The target is a 2Fe-2S iron-sulfur cluster binding domain-containing protein from Clostridia.

Target sequence: MGIKVRFISEVEIKTGKTALKAAKEAGIKLKDSCDGKGKCGKCIVKILDGQASEPTKEEKKLLKENELRDGFRLACQVELLEDTVIGLVND

Starting nanobody, numbered sequentially along the chain: EVQLVESGGGLVQPGGSLTLSCAASGFTFSDVDMAWYRQAPGKKRELVAFINKYGKTYYMDSVKGRFTISRDNAKNSVYLQMNSLRAEDTAVYYCAAFDMSRRSLSWGQGTLVTVSS

Co-folded model of the target and the binder:
Amino acid sequence: MGIKVRFISEVEIKTGKTALKAAKEAGIKLKDSCDGKGKCGKCIVKILDGQASEPTKEEKKLLKENELRDGFRLACQVELLEDTVIGLVND
Amino acid sequence: EVQLVESGGGLVQPGGSLTLSCAASGFTFSDVDMAWYRQAPGKKRELVAFINKYGKTYYMDSVKGRFTISRDNAKNSVYLQMNSLRAEDTAVYYCAAFDMSRRSLSWGQGTLVTVSS
């Protein structure tokens, strides 16, 4: 069963894949200097709409509780559970 | 303190138009992305429209072609022009501000839009 993920673009992936995987399949470059291992904190995105996995231990180490509650996640860690809209950090 | 104050909600007939405004204070408005969300009774909040700090806009399919988001950085305001309104657009509309570099999210208190004959 596939879900739709929008990065202000659209790609279809299987449920439970990470936001980083979805971005790669959509041809969207995200910073991931630790190659998706969850240690560098450079793949930060915002879940604008849709359900995602609970924060990982890696996410809790690098993001504050209020940031996680507000939907800021590591793209390499967060798994997408339904159709989602993801905001990119445009620094 | 960050404040977002929505206005412009009200009762409108199907097919009508309405303009929502959101006045912002307490941050550097030109540095944040803005959005409108809505929540109908018994439903979860959903994204309606998004505008980044450079003015690039994005719309959910349910409103594309009918709604227009805009921002006026000189007035610290974001707007939602709603045209061709339908009963399913009835909801409380919320303004949201995203500071991606500080990783903070702020919400307004909401303004009710009712589309009814």
């Amino acid at each position: 069963m596939g879900i739709k993920v929008r990065f202000i673009s659209e790609v279809e992936i299987k449920t439970g894949k990470t936001a980083l995987k979805a971005a790669k399949e959509a041809g969207i470059k995200l910073k991931d200097s630790c190659d998706g291992k969850g240690k560098c904190g450079k793949c930060i995105v915002k879940i604008l709409d849709g359900q995602a996995s609970e924060p990982t231990k890696e996410e809790k180490k690098l993001l504050k509780e209020n940031e996680l509650r507000d939907g800021f996640r590591l793209a390499c860690q967060v798994e997408l559970l339904e159709d989602t809209v993801i905001g990119l950090v445009n620094d | 303190e960050v404040q977002l104050v929505e206005s412009g909600g009200g009762l409108v007939q199907p097919g009508g138009s309405l303009t929502l405004s959101c006045a912002a204070s307490g941050f550097t408005f030109s540095d944040v992305d803005m959005a409108w969300y809505r929540q109908a009774p018994g439903k979860k909040r959903e994204l309606v429209a998004f505008i980044n700090k450079y003015g690039k806009t994005y719309y959910m399919d349910s409103v594309k072609g009918r709604f227009t988001i805009s921002r006026d950085n000189a007035k610290n305001s974001v707007y939602l022009q709603m045209n061709s309104l339908r009963a399913e657009d009835t909801a409380v509309y919320y303004c949201a501000a995203f500071d991606m570099s500080r990783r903070s999210l702020s919400w307004g208190q909401g303004t009710l839009v009712t589309v009814s004959s």

All structures and effects on binding described here were predicted by a model, not measured in a laboratory.

## Mutant 1: Y58E

Y58E placed an acid in the binder's CDR2, where a tyrosine had rested against target I8. The mutant ranked level with the starting nanobody, which remained the working design. Glutamate still reached I8, so that contact apparently needed no ring. The backbone of binder Y59 gained a hydrogen bond to target R6, but binder K64 also came near that arginine, and their like charges may have offset the gain.

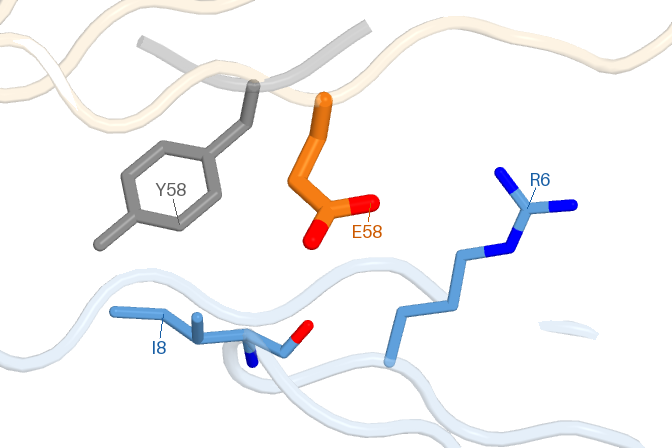
Y58E beside target R6 and I8, with the old side chain in gray, the new one in orange and target residues in blue. Each close-up shows one of several predicted models, with close polar atoms joined by dashes; only those that persist from model to model count as bonds in the text.

## Mutant 2: N52Q and S101R

N52Q lengthened a CDR2 amide that only grazed target N90, while S101R added charge at a CDR3 position with no stable partner. The ranking hardly moved, and neither substitution was kept. Neither new side chain settled against the target, suggesting that extra length found nothing useful to reach.

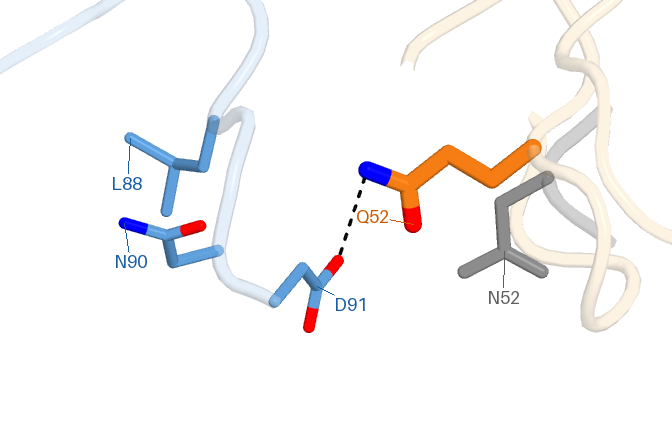
N52Q near target L88, N90 and D91.

## Mutant 3: S101V, R103L and L105F

These substitutions made CDR3 more hydrophobic. Binder S101 had no lasting contact, L105 lay against target D70, and R103 touched target I44, L63, E67 and F72, forming a salt bridge with E67.

The mutant tied with the working design and was set aside. L103 gave up the salt bridge and L63, F105 added target K46 and F72, and V101 remained unengaged. Broader packing by the ring may have balanced the losses.

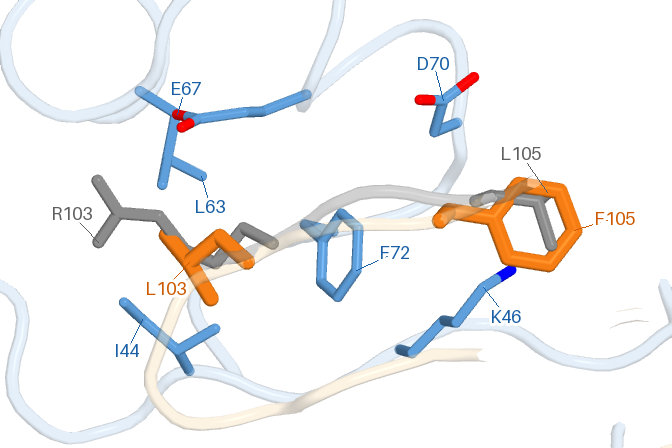
R103L and L105F among target I44, K46, L63, E67, D70 and F72.

## Mutant 4: Y58F, M100F and R103D

Y58F removed a hydroxyl from the residue touching target I8. M100F put a rigid ring where methionine met target K46, F72 and V89, and R103D reversed the charge paired with target E67.

This combination ranked lower and was discarded. The model could not place it reliably, leaving no new contacts to interpret. Repulsion between binder D103 and target E67 was a plausible cause, as was crowding by binder F100.

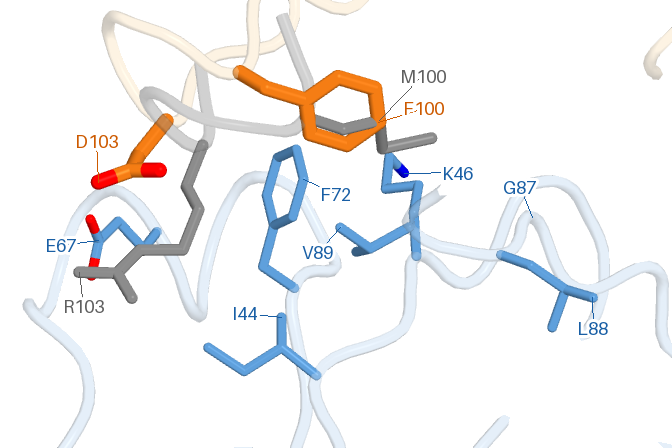
M100F and R103D laid onto the working design's pose, near target I44, K46, E67, F72 and V89.

## Mutant 5: R103E

R103E alone reversed the charge of the arginine that bridged to E67, in a target helix, and leaned on target I44, L63 and F72. The mutant ranked lower, so arginine stayed. No dependable binding pose emerged. Since leucine had been tolerated in mutant 3, placing an acid beside another acid probably cost more than simply losing the salt bridge.

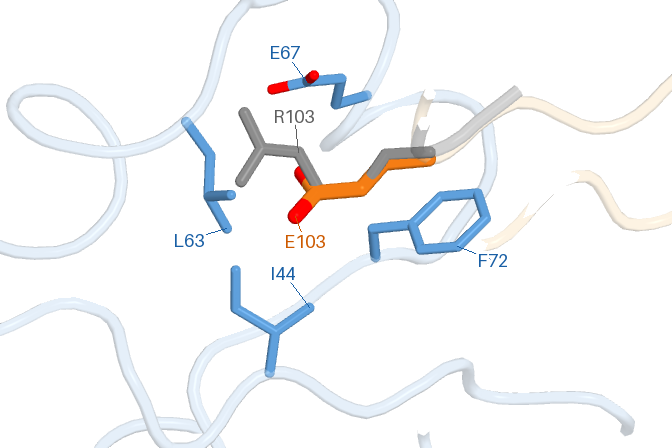
R103E superimposed on the working design's pose, with target I44, L63, E67 and F72.

## Mutant 6: Y54F

Y54F took the hydroxyl off a CDR2 tyrosine that brushed target N90. The ranking was essentially unchanged, and the substitution was dropped. Phenylalanine made no persistent contact, but there had apparently been little to lose.

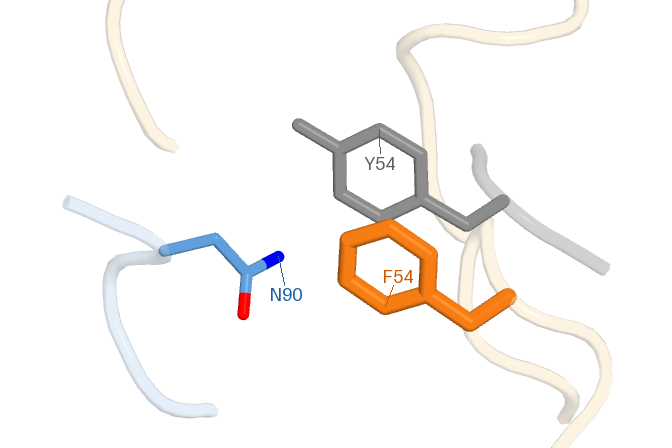
Y54F near target N90.

## Mutant 7: S104D

Binder S104 sat at the fringe of target D70 and F72, and S104D gave it a negative charge. This mutant ranked neither higher nor lower and was not retained. Aspartate only skimmed F72, probably too peripheral a placement for its charge to matter.

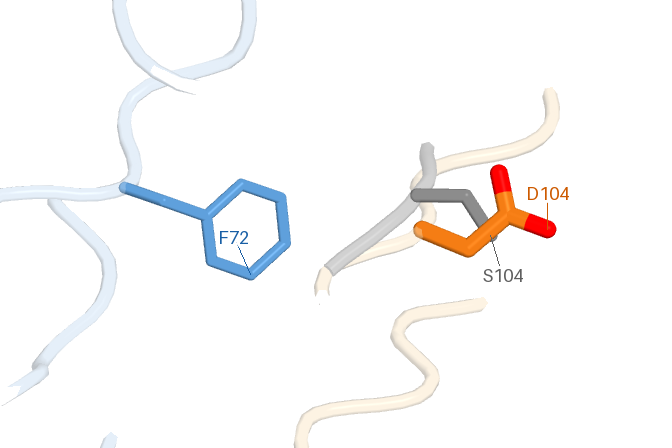
S104D beside target F72.

## Mutant 8: M100I

M100I exchanged the flexible methionine lying against target K46, F72 and V89 for a shorter, branched side chain. It ranked alongside the working design, which kept methionine. Isoleucine held only the V89 contact, and the contacts did not explain why that loss went unpenalized.

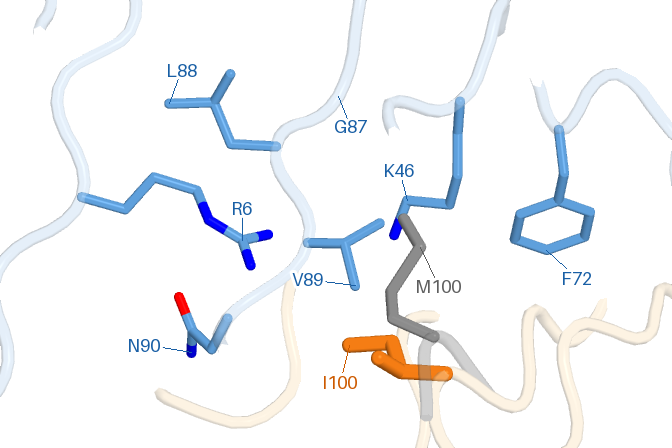
M100I with target K46, F72 and the stretch from G87 to N90.

## Mutant 9: F98L and R103L

Leucine replaced both binder F98, which rested on the target strand residues K46 and L48, and binder R103, the partner of target E67. No real change in rank followed, and both original residues stayed.

L98 kept only target K46, while L103 touched target I44, E67 and F72. This repeated tolerance of leucine suggested that much of arginine's contribution came from packing by its hydrocarbon stem.

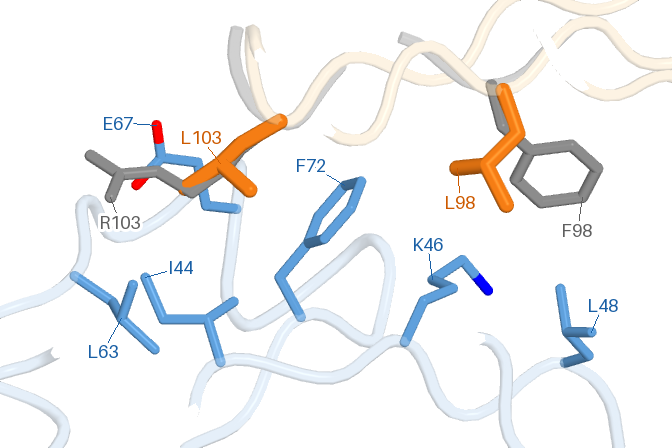
F98L and R103L among target I44, K46, L48, L63, E67 and F72.

## Mutant 10: Y58R and S104Y

Y58R brought positive charge to the position touching target I8, and S104Y enlarged a residue in slight contact with target D70 and F72. The pair ranked lower and was rejected.

The model found no convincing arrangement for the complex. Binder R58 may have been repelled by nearby target R6, which would fit the tolerance of glutamate there, although the bulk of binder Y104 could also have been responsible.

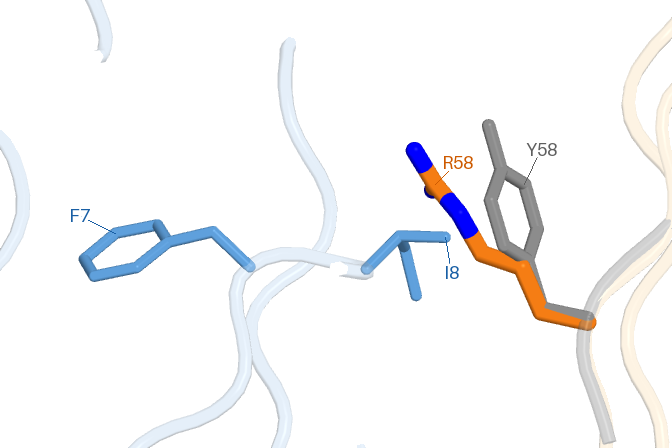
Y58R laid onto the working design's pose, beside target F7 and I8.

## Mutant 11: F98I

F98I replaced the CDR3 ring lying over target K46 and L48 with a compact aliphatic side chain. The mutant ranked higher and became the working design.

I98 kept target K46 and traded L48 for F72. Its neighbors gained contacts too: binder M100 reached target V45, and binder L105 reached K46. Isoleucine branches close to the backbone, and that shape may have let the loop sit more snugly on the target strand. Leucine had brought no such gain, though it was tested only with R103L.

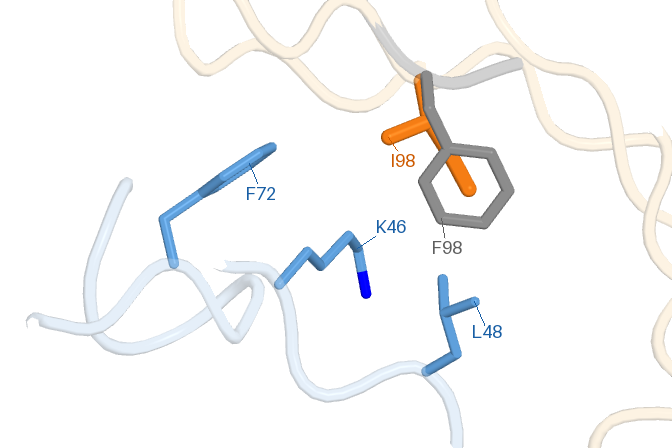
F98I against target K46, L48 and F72.

## Mutant 12: R103L and L105E

R103L removed the charge paired with target E67, while L105E put an acid where leucine now touched target K46 and D70. The result ranked lower, and neither substitution was carried forward.

L103 packed as it had in earlier mutants. E105 formed a salt bridge with K46 but also sat close to the negative D70. Given the earlier tolerance of R103L, glutamate was the likelier culprit: a new salt bridge may not repay nearby repulsion and the cost of stripping water from a charge.

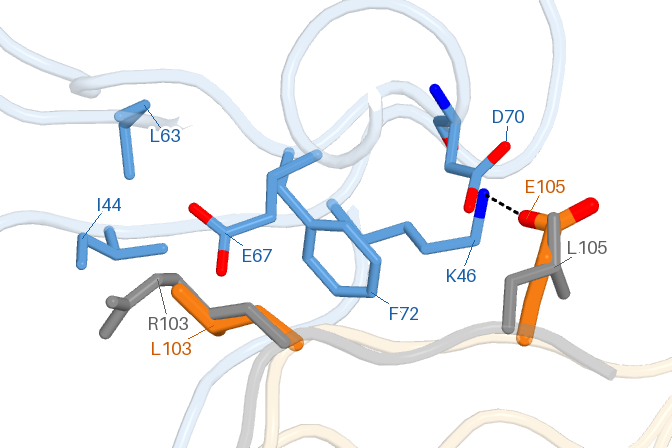
R103L and L105E with target I44, K46, L63, E67, D70 and F72.

## Mutant 13: Y54N and T57I

In the working design, binder Y54 now lay against target N90 and hydrogen-bonded to it, while binder T57 just reached target I8. Y54N and T57I together ranked higher, and both were adopted.

N54 hydrogen-bonded to the backbone of D91, the last residue of the target chain, and binder K56 gained packing and a salt bridge there. I57 stayed marginal to I8. A small amide may have suited this polar tail better than a ring, but neither substitution was tested alone.

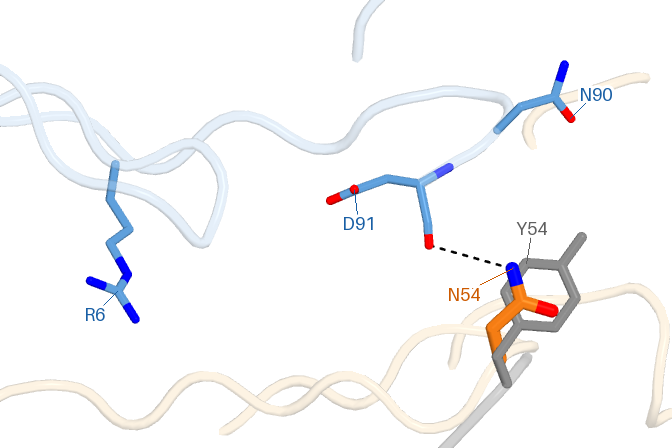
Y54N near target R6, N90 and D91.

## Mutant 14: K56E, M100I and S104R

K56E reversed the charge that had just paired with target D91. M100I altered a residue now touching target I44, V45, K46, F72, L88 and V89, and S104R enlarged one at the edge of target F72. Ranking higher, this mutant took over as the working design.

I100 kept all of methionine's partners and added target G87. E56 lost the salt bridge and only grazed target N90, and R104 stayed peripheral. Binder K53 gained packing and a hydrogen bond to the N90 backbone, and binder S101 met target V89. Meanwhile, binder L47 lost a backbone hydrogen bond to target D49, and binder Y58 left target I8.

A closer fit along target G87 to N90 may have outweighed the losses. M100I alone had been neutral beside F98, so the gain could have depended on the changed surroundings or come from its companions.

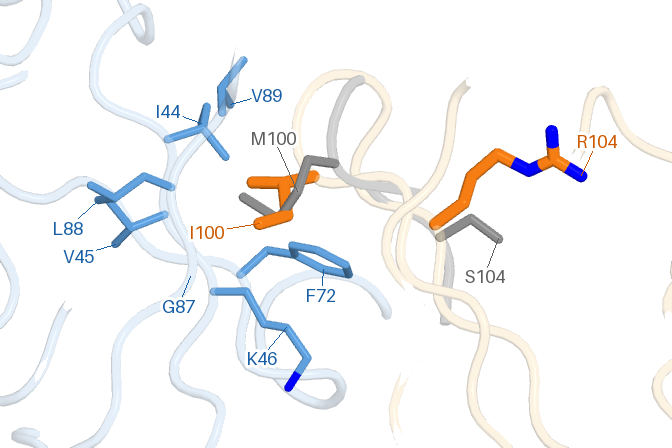
M100I and S104R with target I44 to K46, F72 and G87 to V89.

## Mutant 15: Y58A

Y58A cut back a tyrosine that by now hydrogen-bonded to target R6 and rested on R6 and V85. The ranking held steady, and the working design kept tyrosine.

Alanine made only glancing contact with target R6 and F7. As in mutant 1, the binder's Y59 backbone picked up a hydrogen bond to R6, and binder K64 came near that like charge. The backbone bond may have compensated for the missing side chain.

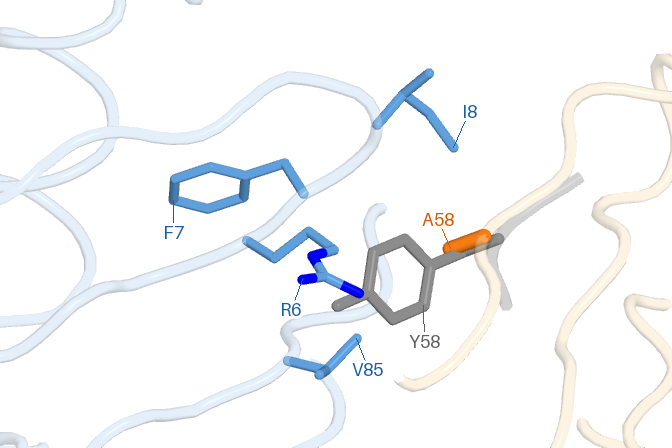
Y58A near target R6, F7, I8 and V85.

## Mutant 16: I98F, I100M and R104S

These substitutions restored the starting CDR3 while keeping the altered CDR2. Binder I98 had touched target K46 and F72, I100 had spanned target I44 to K46, F72 and G87 to V89, and R104 had skimmed F72.

The mutant ranked far lower and was discarded. F98 returned to target K46 and L48, and M100 lacked the contacts with I44, V45 and L88. Binder K53 lost its hydrogen bond to target N90, S101 left target V89, and L105 left target K46. With position 104 peripheral either way, the two isoleucines probably helped seat the surrounding interface, though their shares could not be separated.

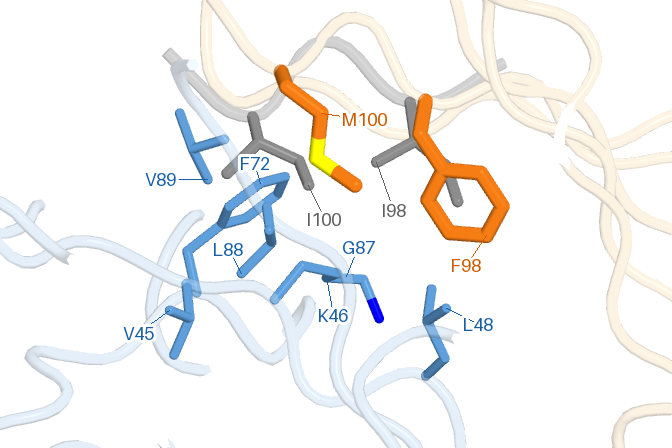
I98F and I100M among target V45, K46, L48, F72 and G87 to V89.

## The resulting design and what the target favors

Mutant 14 was the best design overall, carrying Y54N, K56E, T57I, F98I, M100I and S104R. It ranked far higher than the starting nanobody, and its interface was predicted with moderate confidence.

Final sequence: EVQLVESGGGLVQPGGSLTLSCAASGFTFSDVDMAWYRQAPGKKRELVAFINKNGEIYYMDSVKGRFTISRDNAKNSVYLQMNSLRAEDTAVYYCAAIDISRRRLSWGQGTLVTVSS

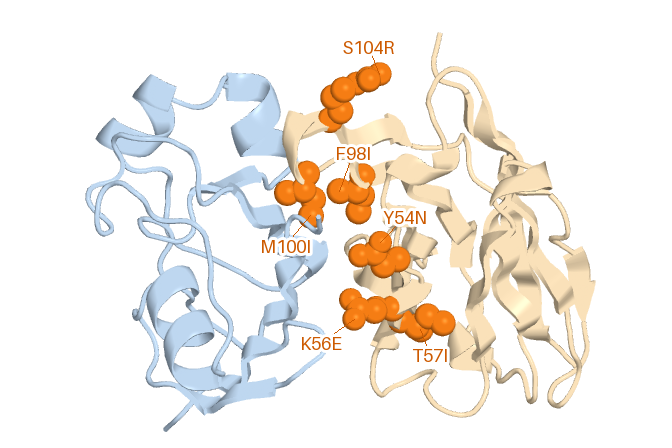
The whole complex, with the target in pale blue, the binder in pale orange and side chains that differ from the start as orange spheres.

The predictions favored a CDR3 that packed closely against the target's I44 to K46 strand, F72 and G87 to V89. Branched aliphatic side chains suited binder positions 98 and 100, with isoleucine at 98 the only gain shown in isolation. Position 103 suited arginine, which combined packing with a salt bridge to target E67, although leucine was tolerated in some combinations. Position 105 suited a hydrophobic residue between target K46 and D70.

Around this core, the favored designs offered polar CDR2 residues to the target's N90 and D91 tail. Binder Y37, L47, F50 and D61 supplied contacts with target L48, D49, V85 and R6, but were never varied. Binder position 58 tolerated alanine or glutamate, and position 104 either charge.

The clearest thing to avoid was an acid at binder position 103. On evidence from combined substitutions, the predictions also disfavored an acid at 105, arginine at 58 together with tyrosine at 104, and a return to phenylalanine and methionine at 98 and 100.